# Substitutions in a minibinder against a Bacillaceae HPr domain-containing protein

The target was an HPr domain-containing protein from Bacillaceae.

Target sequence: MTYKETVLITRKVTMSFIMDFVTSANLFSSYIIIEVDGKKLNAKSLLSMGRLNGHFGPMTIIATGLDSEEVLEQLKKHCMVVQRRSV

Starting binder sequence: FENVKDFDPEDVKAFIRQDPEGFKAQVERQYKEELGKALREGDEEAADFIRFYYRLLMETYEEVMAEIEREQ

Computed backbone of the complex, before any changes:
């Protein structure tokens, strides 16, 4: 089953974010792609995901596999924590 | 992705210290896989980034290993 969701990144993606995101992605069996600016990145590869460093704007998470719904739930949490706005 | 200059080595060093041998092995494996893919697809921009980023990560790894040795 394939689940797909786009999140809006409003704070610059850091290496800390990337490393945590990749670590979390590797806990799942699904095939996970990150799509940004027309490029497809392997969410389980630190070298692939390094291209996200400094990114702002839309980021699409695409997961295919038995645990793909849980993938979206957990990986979105990483995005929401980083994207919390101050009041 | 021209923002590679925003690389913060302190974040990467903290991550490496958790498992230096595992980090090195993972990065070397991913380098072979990702560079091979980029070359097969003819994506020279991706290949150039992968080579640069691999070197940057391994240089940071070597800095961590030197720091650990000094602490002993």
């Amino acid at each position: 089953m394939t689940y797909k969701e786009t999140v809006l990144i409003t704070r610059k993606v850091t290496m800390s974010f990337i490393m945590d995101f990749v670590t979390s992605a590797n806990l799942f069996s699904s095939y996970i792609i990150i799509e940004v600016d027309g490029k497809k990145l392997n969410a389980k590869s630190l070298l692939s995901m390094g291209r996200l460093n400094g990114h702002f704007g839309p980021m699409t998470i695409i997961a295919t596999g038995l645990d793909s719904e849980e993938v979206l739930e957990q990986l979105k949490k990483h995005c929401m924590v980083v994207q919390r706005r101050s009041v | 992705f021209e923002n590679v200059k925003d690389f913060d080595p302190e974040d990467v060093k903290a991550f490496i210290r958790q498992d230096p041998e595992g980090f090195k092995a993972q990065v070397e494996r991913q380098y072979k896989e990702e560079l091979g893919k980029a070359l097969r697809e003819g994506d020279e921009e991706a290949a150039d980034f992968i080579r640069f980023y691999y070197r940057l990560l391994m240089e940071t790894y070597e800095e961590v290993m030197a720091e650990i040795e000094r602490e002993q």

Nothing was measured at the bench: all structures and effects on binding are computational predictions.

## 1. Asp6→Asn

Binder Asp6, in the N-terminal loop, rested against target Lys12 and formed a salt bridge with it. The substitution was predicted to be harmless, and the starting design remained the current lead. Asn6 kept the contact without the charge pair, while binder Glu34 gained a hydrogen bond to target Asn42. The salt bridge therefore appeared dispensable in this background.

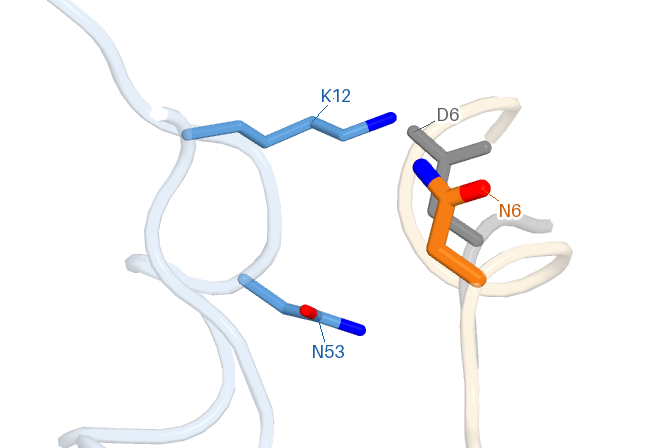
Asp6→Asn beside target Lys12 and Asn53, with the old side chain in gray, the new one in orange and target residues in blue. Here and below, any dashes link polar atoms that lie close in one sampled model; the discussion ignores those that don't recur across predictions.

## 2. Asp11→Tyr

In helix 1, binder Asp11 lay against target Ser16. Tyrosine here was computed to be unfavorable and was not kept. The mutant could not be placed reliably on the target, so its contacts were unknown. A bulky ring may have fitted poorly at a site that had held a short, charged side chain.

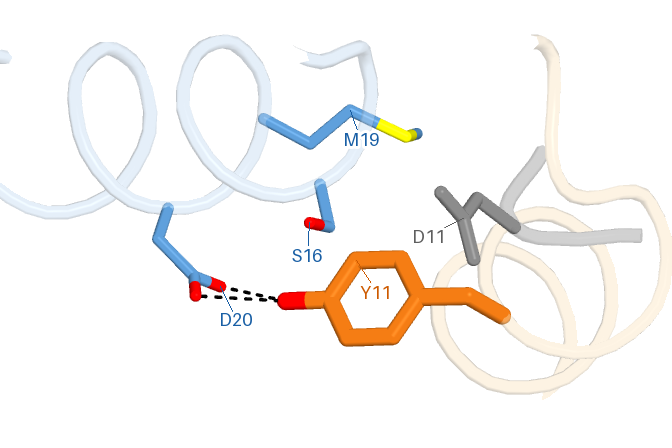
Asp11→Tyr with target Ser16, Met19 and Asp20.

## 3. Asn3→His

Asn3 of the binder loop only grazed target Asn53. Predicted binding was essentially unchanged, and the current lead stood. His3 made the same marginal contact, and binder Glu34 picked up a hydrogen bond to target Asn42. With so little engagement in this pose, one polar side chain could apparently stand in for the other.

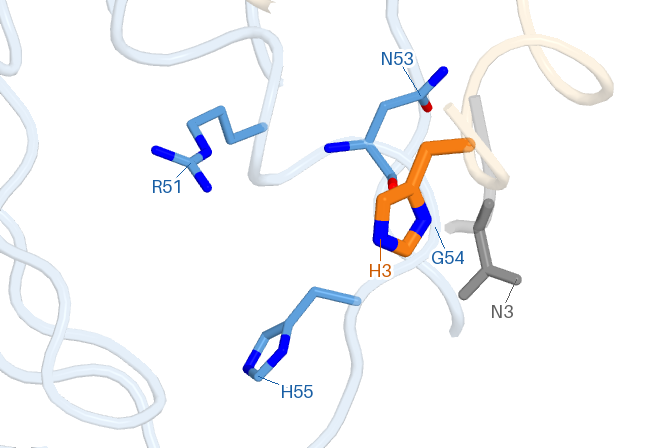
Asn3→His near target Arg51, Asn53, Gly54 and His55.

## 4. Phe15→Ala

The ring of binder Phe15, in helix 1, packed against target Met19. Truncation to alanine was predicted to be harmful, so phenylalanine stayed. No dependable complex emerged for the mutant. Methionine pairs well with aromatic rings, and a lone methyl group probably could not replace that nonpolar surface.

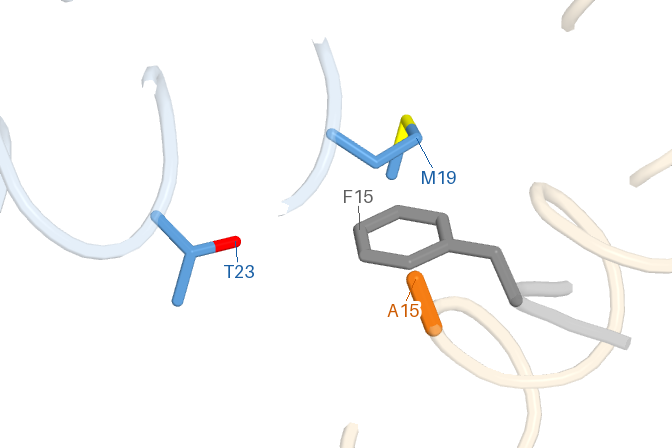
Phe15→Ala with target Met19 and Thr23.

## 5. Glu45→Lys

Binder Glu45, in helix 3, made only glancing contact with target Arg51. The charge reversal was computed to be unfavorable and was dropped. Although the mutant's binding mode was uncertain, electrostatics offered a plausible reason: lysine would repel the nearby arginine, which glutamate could attract even without close contact.

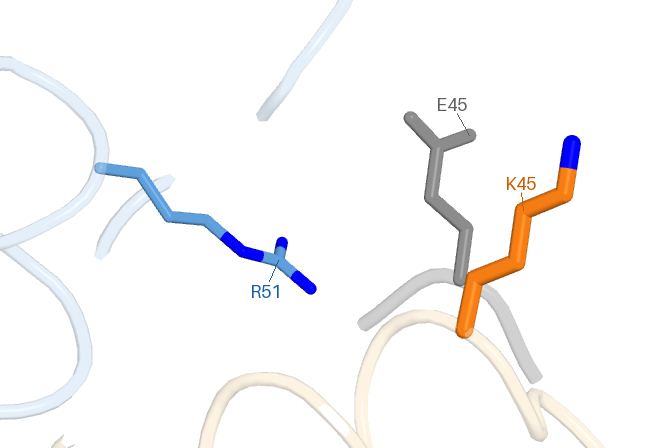
Glu45→Lys beside target Arg51.

## 6. Phe15→Tyr

This substitution added a hydroxyl to binder Phe15, the ring that sat on target Met19. It was predicted to be neutral and did not displace the current lead. Tyr15 preserved the Met19 contact and also reached target Asp20, forming a hydrogen bond. The ring seemed to be what mattered, with the new bond perhaps only repaying the cost of removing water from its partners.

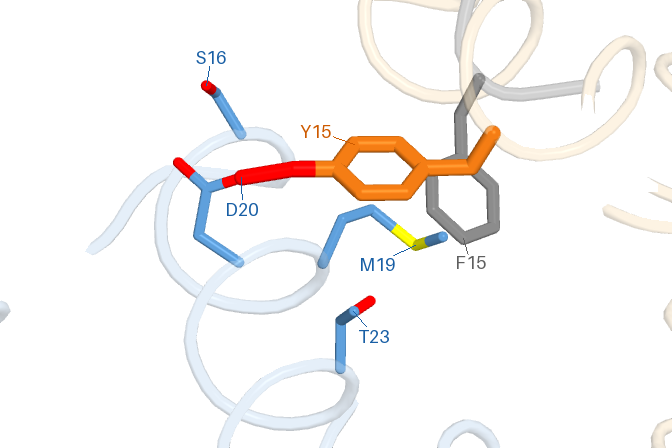
Phe15→Tyr among target Ser16, Met19, Asp20 and Thr23.

## 7. Tyr53→Arg

From helix 3, binder Tyr53 contacted target Met15, Leu47 and Gly50. Arginine was predicted to be severely harmful and was rejected. The mutant had no well-defined position on the target. Two nonpolar side chains and a glycine offer no counterpart for a positive charge, so burying arginine there was probably costly.

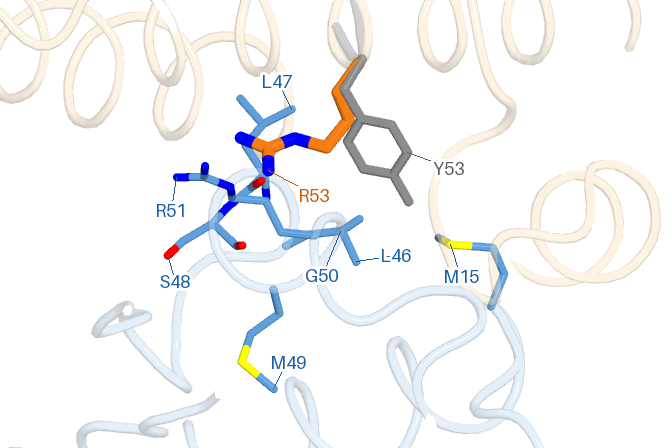
Tyr53→Arg laid onto the earlier design's pose, with target Met15 and Leu46 through Arg51.

## 8. Phe15→Ser

Serine replaced binder Phe15, the helix 1 partner of target Met19. The change was computed to be unfavorable, leaving the current lead in place. As with alanine, no trustworthy bound arrangement was obtained. Since tyrosine had been tolerated, the likely problem was loss of the large ring more than the arrival of a hydroxyl.

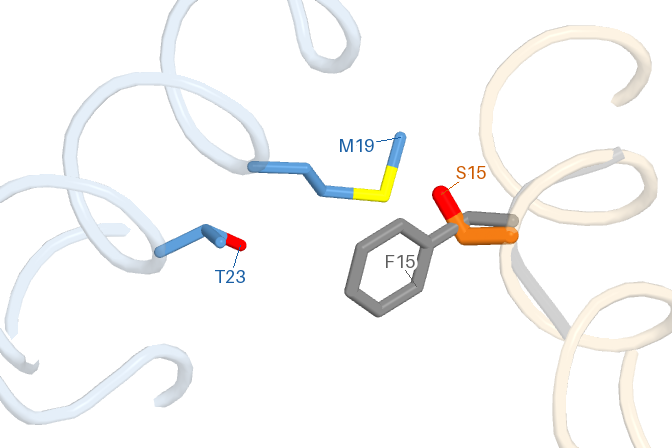
Phe15→Ser with target Met19 and Thr23.

## 9. Leu57→Ile

Binder Leu57, in helix 3, brushed target Leu46 and Leu47. Its isomer was predicted to be harmless but was not carried forward. Ile57 and binder Tyr53 both settled against Leu46, binder Phe15 reached target Thr23, and binder Gln26 hydrogen-bonded to target Asn26. In exchange, binder Gln30 lost its Leu47 contact and its bond to the Leu46 backbone, and binder Glu34 lost its bond to target Ser45. These gains and losses may have cancelled.

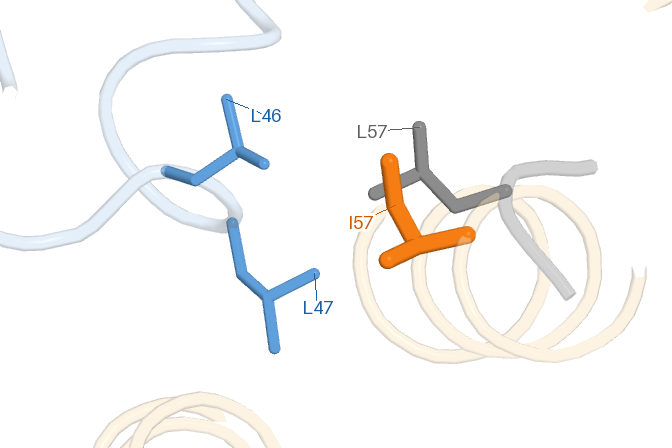
Leu57→Ile beside target Leu46 and Leu47.

## 10. Tyr53→Phe

This substitution removed the hydroxyl from binder Tyr53, which lay on target Met15, Leu47 and Gly50. The mutant was computed to be highly favorable and became the current lead. Phe53 retained those partners and added target Leu46. Elsewhere, binder Glu45 formed a salt bridge with target Arg51 and binder Glu34 hydrogen-bonded to target Asn42, while binder Val12 and Gln30 lost contact with Met15 and Leu47, respectively. The nonpolar patch probably suited a ring that brought no polar group needing a hydrogen-bond partner.

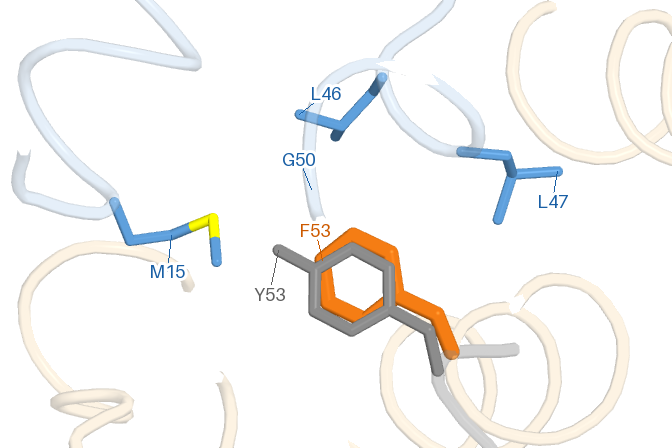
Tyr53→Phe with target Met15, Leu46, Leu47 and Gly50.

## 11. Val4→Leu

Val4, in the binder loop, lay just within reach of target Gly50 and Asn53. Leucine was predicted to be helpful and joined Phe53 in the current lead. Leu4 packed against Asn53, while neighboring binder Asn3 traded its own packing on that residue for a hydrogen bond to the Gly50 backbone. The longer side chain may have seated the loop better.

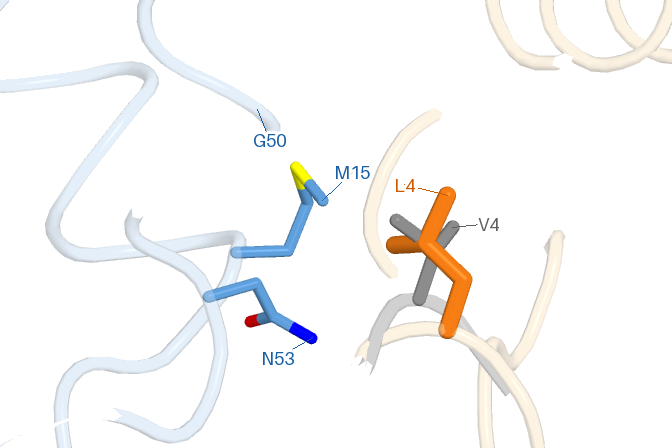
Val4→Leu near target Met15, Gly50 and Asn53.

## 12. Glu34→Leu

In helix 2, binder Glu34 hydrogen-bonded to target Asn42 and touched target Ser45. The substitution was computed to be unfavorable, and glutamate was retained. Leu34 contacted target Leu47 and Ser48 instead, and binder Gln30 lost its hydrogen bond to the backbone of target Leu46. Extra nonpolar contact apparently did not compensate for the polar interactions given up.

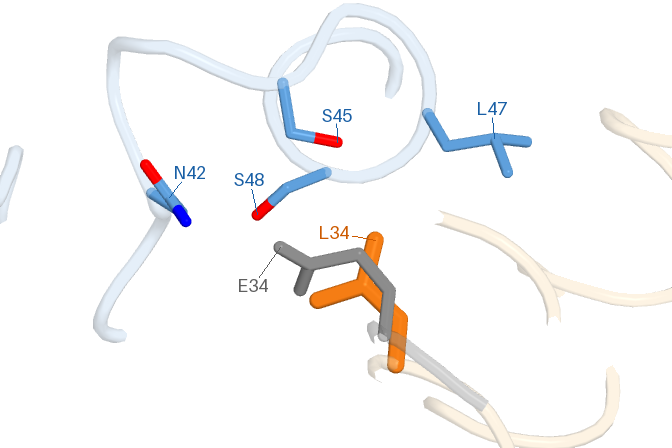
Glu34→Leu with target Asn42, Ser45, Leu47 and Ser48.

## 13. Phe53→Met

Binder Phe53 occupied the patch formed by target Met15, Leu46, Leu47 and Gly50. Methionine was predicted to be harmful and was not adopted. Met53 no longer reached Leu46, and binder Tyr54 lost contact with Leu47, although binder Val12 regained Met15. Hydrophobicity alone seemed insufficient, as a flexible chain probably covered this surface less well than a flat, rigid ring.

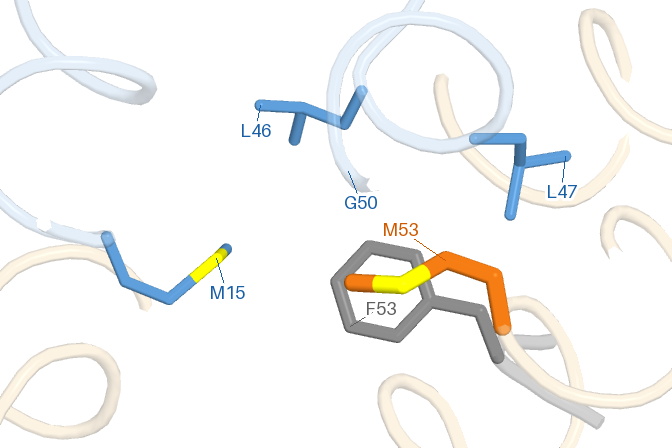
Phe53→Met with target Met15, Leu46, Leu47 and Gly50.

## 14. Leu4→His

Binder Leu4 leaned on target Asn53. Histidine was computed to make little difference, so the current lead kept leucine. The backbones of binder His4 and Asp6 formed hydrogen bonds to Asn53, while binder Asn3 lost bonds to target Gly50, Arg51 and Asn53. The loop appeared to have exchanged one set of attachments for another of similar value.

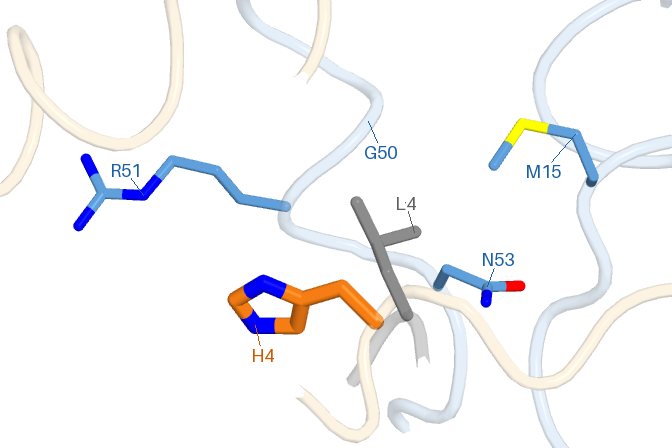
Leu4→His near target Met15, Gly50, Arg51 and Asn53.

## 15. Asn3→Thr + Tyr31→Asp + Ala46→Tyr

Binder Asn3 hydrogen-bonded to the backbone of target Gly50, Arg51 and Asn53. Binder Tyr31, in helix 2, rested on target Leu47, and binder Ala46, in helix 3, skimmed Arg51. Together the substitutions were predicted to be very harmful, and none was kept.

Thr3 retained only a bond from its own backbone to Asn53, and Asp31 scarcely reached Leu47. Tyr46 packed against and hydrogen-bonded to target Ser48 and Arg51, and binder Gln30 regained Leu47. However, the salt bridge from binder Glu45 to Arg51 disappeared, as did the contacts of binder Leu4 with Asn53 and binder Val12 with target Met19. A loosened loop, a charge near Leu47 or crowding at Arg51 could each have contributed, but their effects were not separable.

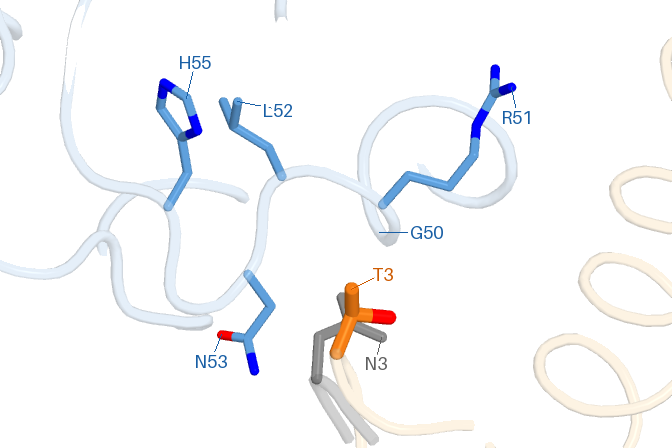
Asn3→Thr with target Gly50, Arg51, Leu52, Asn53 and His55.

## 16. Asp11→Glu + Gln26→Met + Val64→Ala

In the current lead, binder Asp11 lightly touched target Met15 and Met19, and binder Gln26, in helix 2, grazed target Asn26 and Lys44. Binder Val64, in helix 3, had no persistent target contact. The combination was computed to be favorable, and all three substitutions were carried forward.

Glu11 hydrogen-bonded to the backbone of target Met15 and Ser16, whereas Met26 only brushed target Leu46 and Ala64 made no steady contact. Binder Asp6 paired with target Lys12, and binder Val12 and Val27 packed against target Met15 and Leu47, respectively. Binder Leu4 lost its packing on target Asn53, as did binder Tyr31 and Tyr54 on Leu47. Glutamate's extra methylene may have let it reach the backbone near the start of a target helix, although no mutant isolated this effect.

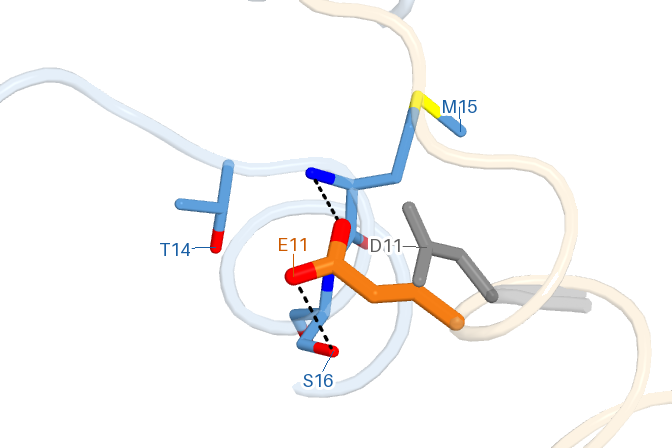
Asp11→Glu beside target Thr14, Met15 and Ser16.

## 17. Asn3→Asp + Phe15→Leu + Tyr31→Asn

Binder Asn3 bonded to the backbone of target Gly50, Arg51 and Asn53 and also packed against Arg51. Binder Phe15 lay on target Met19, while binder Tyr31 made only marginal contact with target Leu47. This mutant was computed to be strongly unfavorable and was discarded.

Asp3 kept only the bond from its backbone to Asn53. Leu15 still touched Met19, and Asn31 and binder Tyr54 packed against Leu47, but binder Val27 and Glu34 lost Leu47 and binder Phe23 lost target Leu46. Unlike asparagine, a charged aspartate side chain cannot donate hydrogen bonds to backbone carbonyls. That may have weakened the loop's hold, though the other substitutions could equally have been responsible.

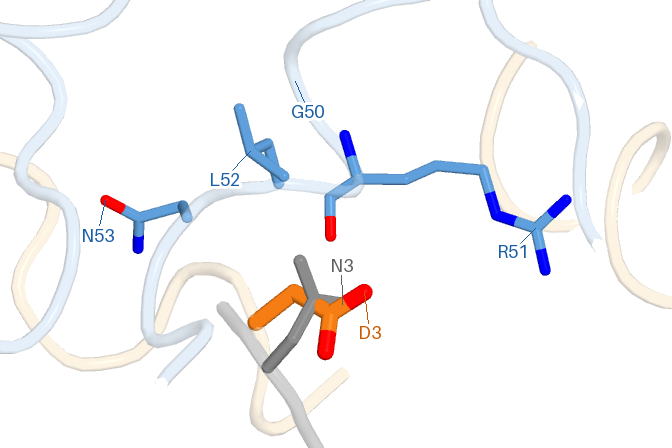
Asn3→Asp with target Gly50, Arg51, Leu52 and Asn53.

## Final design and what the target favors

The best design was mutant 16, which carried Val4→Leu + Asp11→Glu + Gln26→Met + Tyr53→Phe + Val64→Ala and was predicted to bind far better than the start.

Final binder sequence: FENLKDFDPEEVKAFIRQDPEGFKAMVERQYKEELGKALREGDEEAADFIRFFYRLLMETYEEAMAEIEREQ

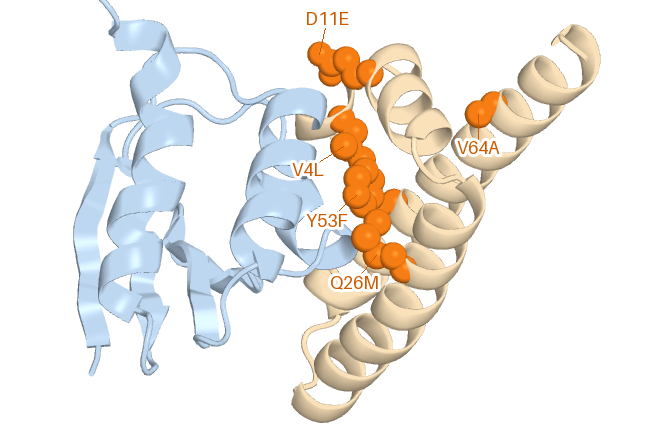
The final complex, with the target in pale blue, the binder in pale orange and side chains that differ from the start as orange spheres.

The predictions favored a nonpolar center built around binder Phe53, which covered target Met15, Leu46, Leu47 and Gly50 and outperformed tyrosine, methionine and arginine. They also favored an aromatic ring, phenylalanine or tyrosine, at binder position 15 against target Met19. Binder Phe7, Val12, Phe23, Val27, Phe49 and Leu57 completed the modelled packing, and leucine was preferred to valine at position 4, with histidine comparable to leucine.

Around this center, the predictions favored glutamate at binder position 34, facing target Asn42 and Ser45, and at position 45, facing target Arg51. Binder Asn3, Glu11 and Gln30 hydrogen-bonded to the target backbone, although the individual worth of those bonds was not established. The choices to avoid, by these predictions, were a positive charge at binder position 53 or 45, a small residue at 15, tyrosine at 11 and leucine at 34. Both combinations that replaced Asn3 and Tyr31 alongside another residue were also strongly disfavored.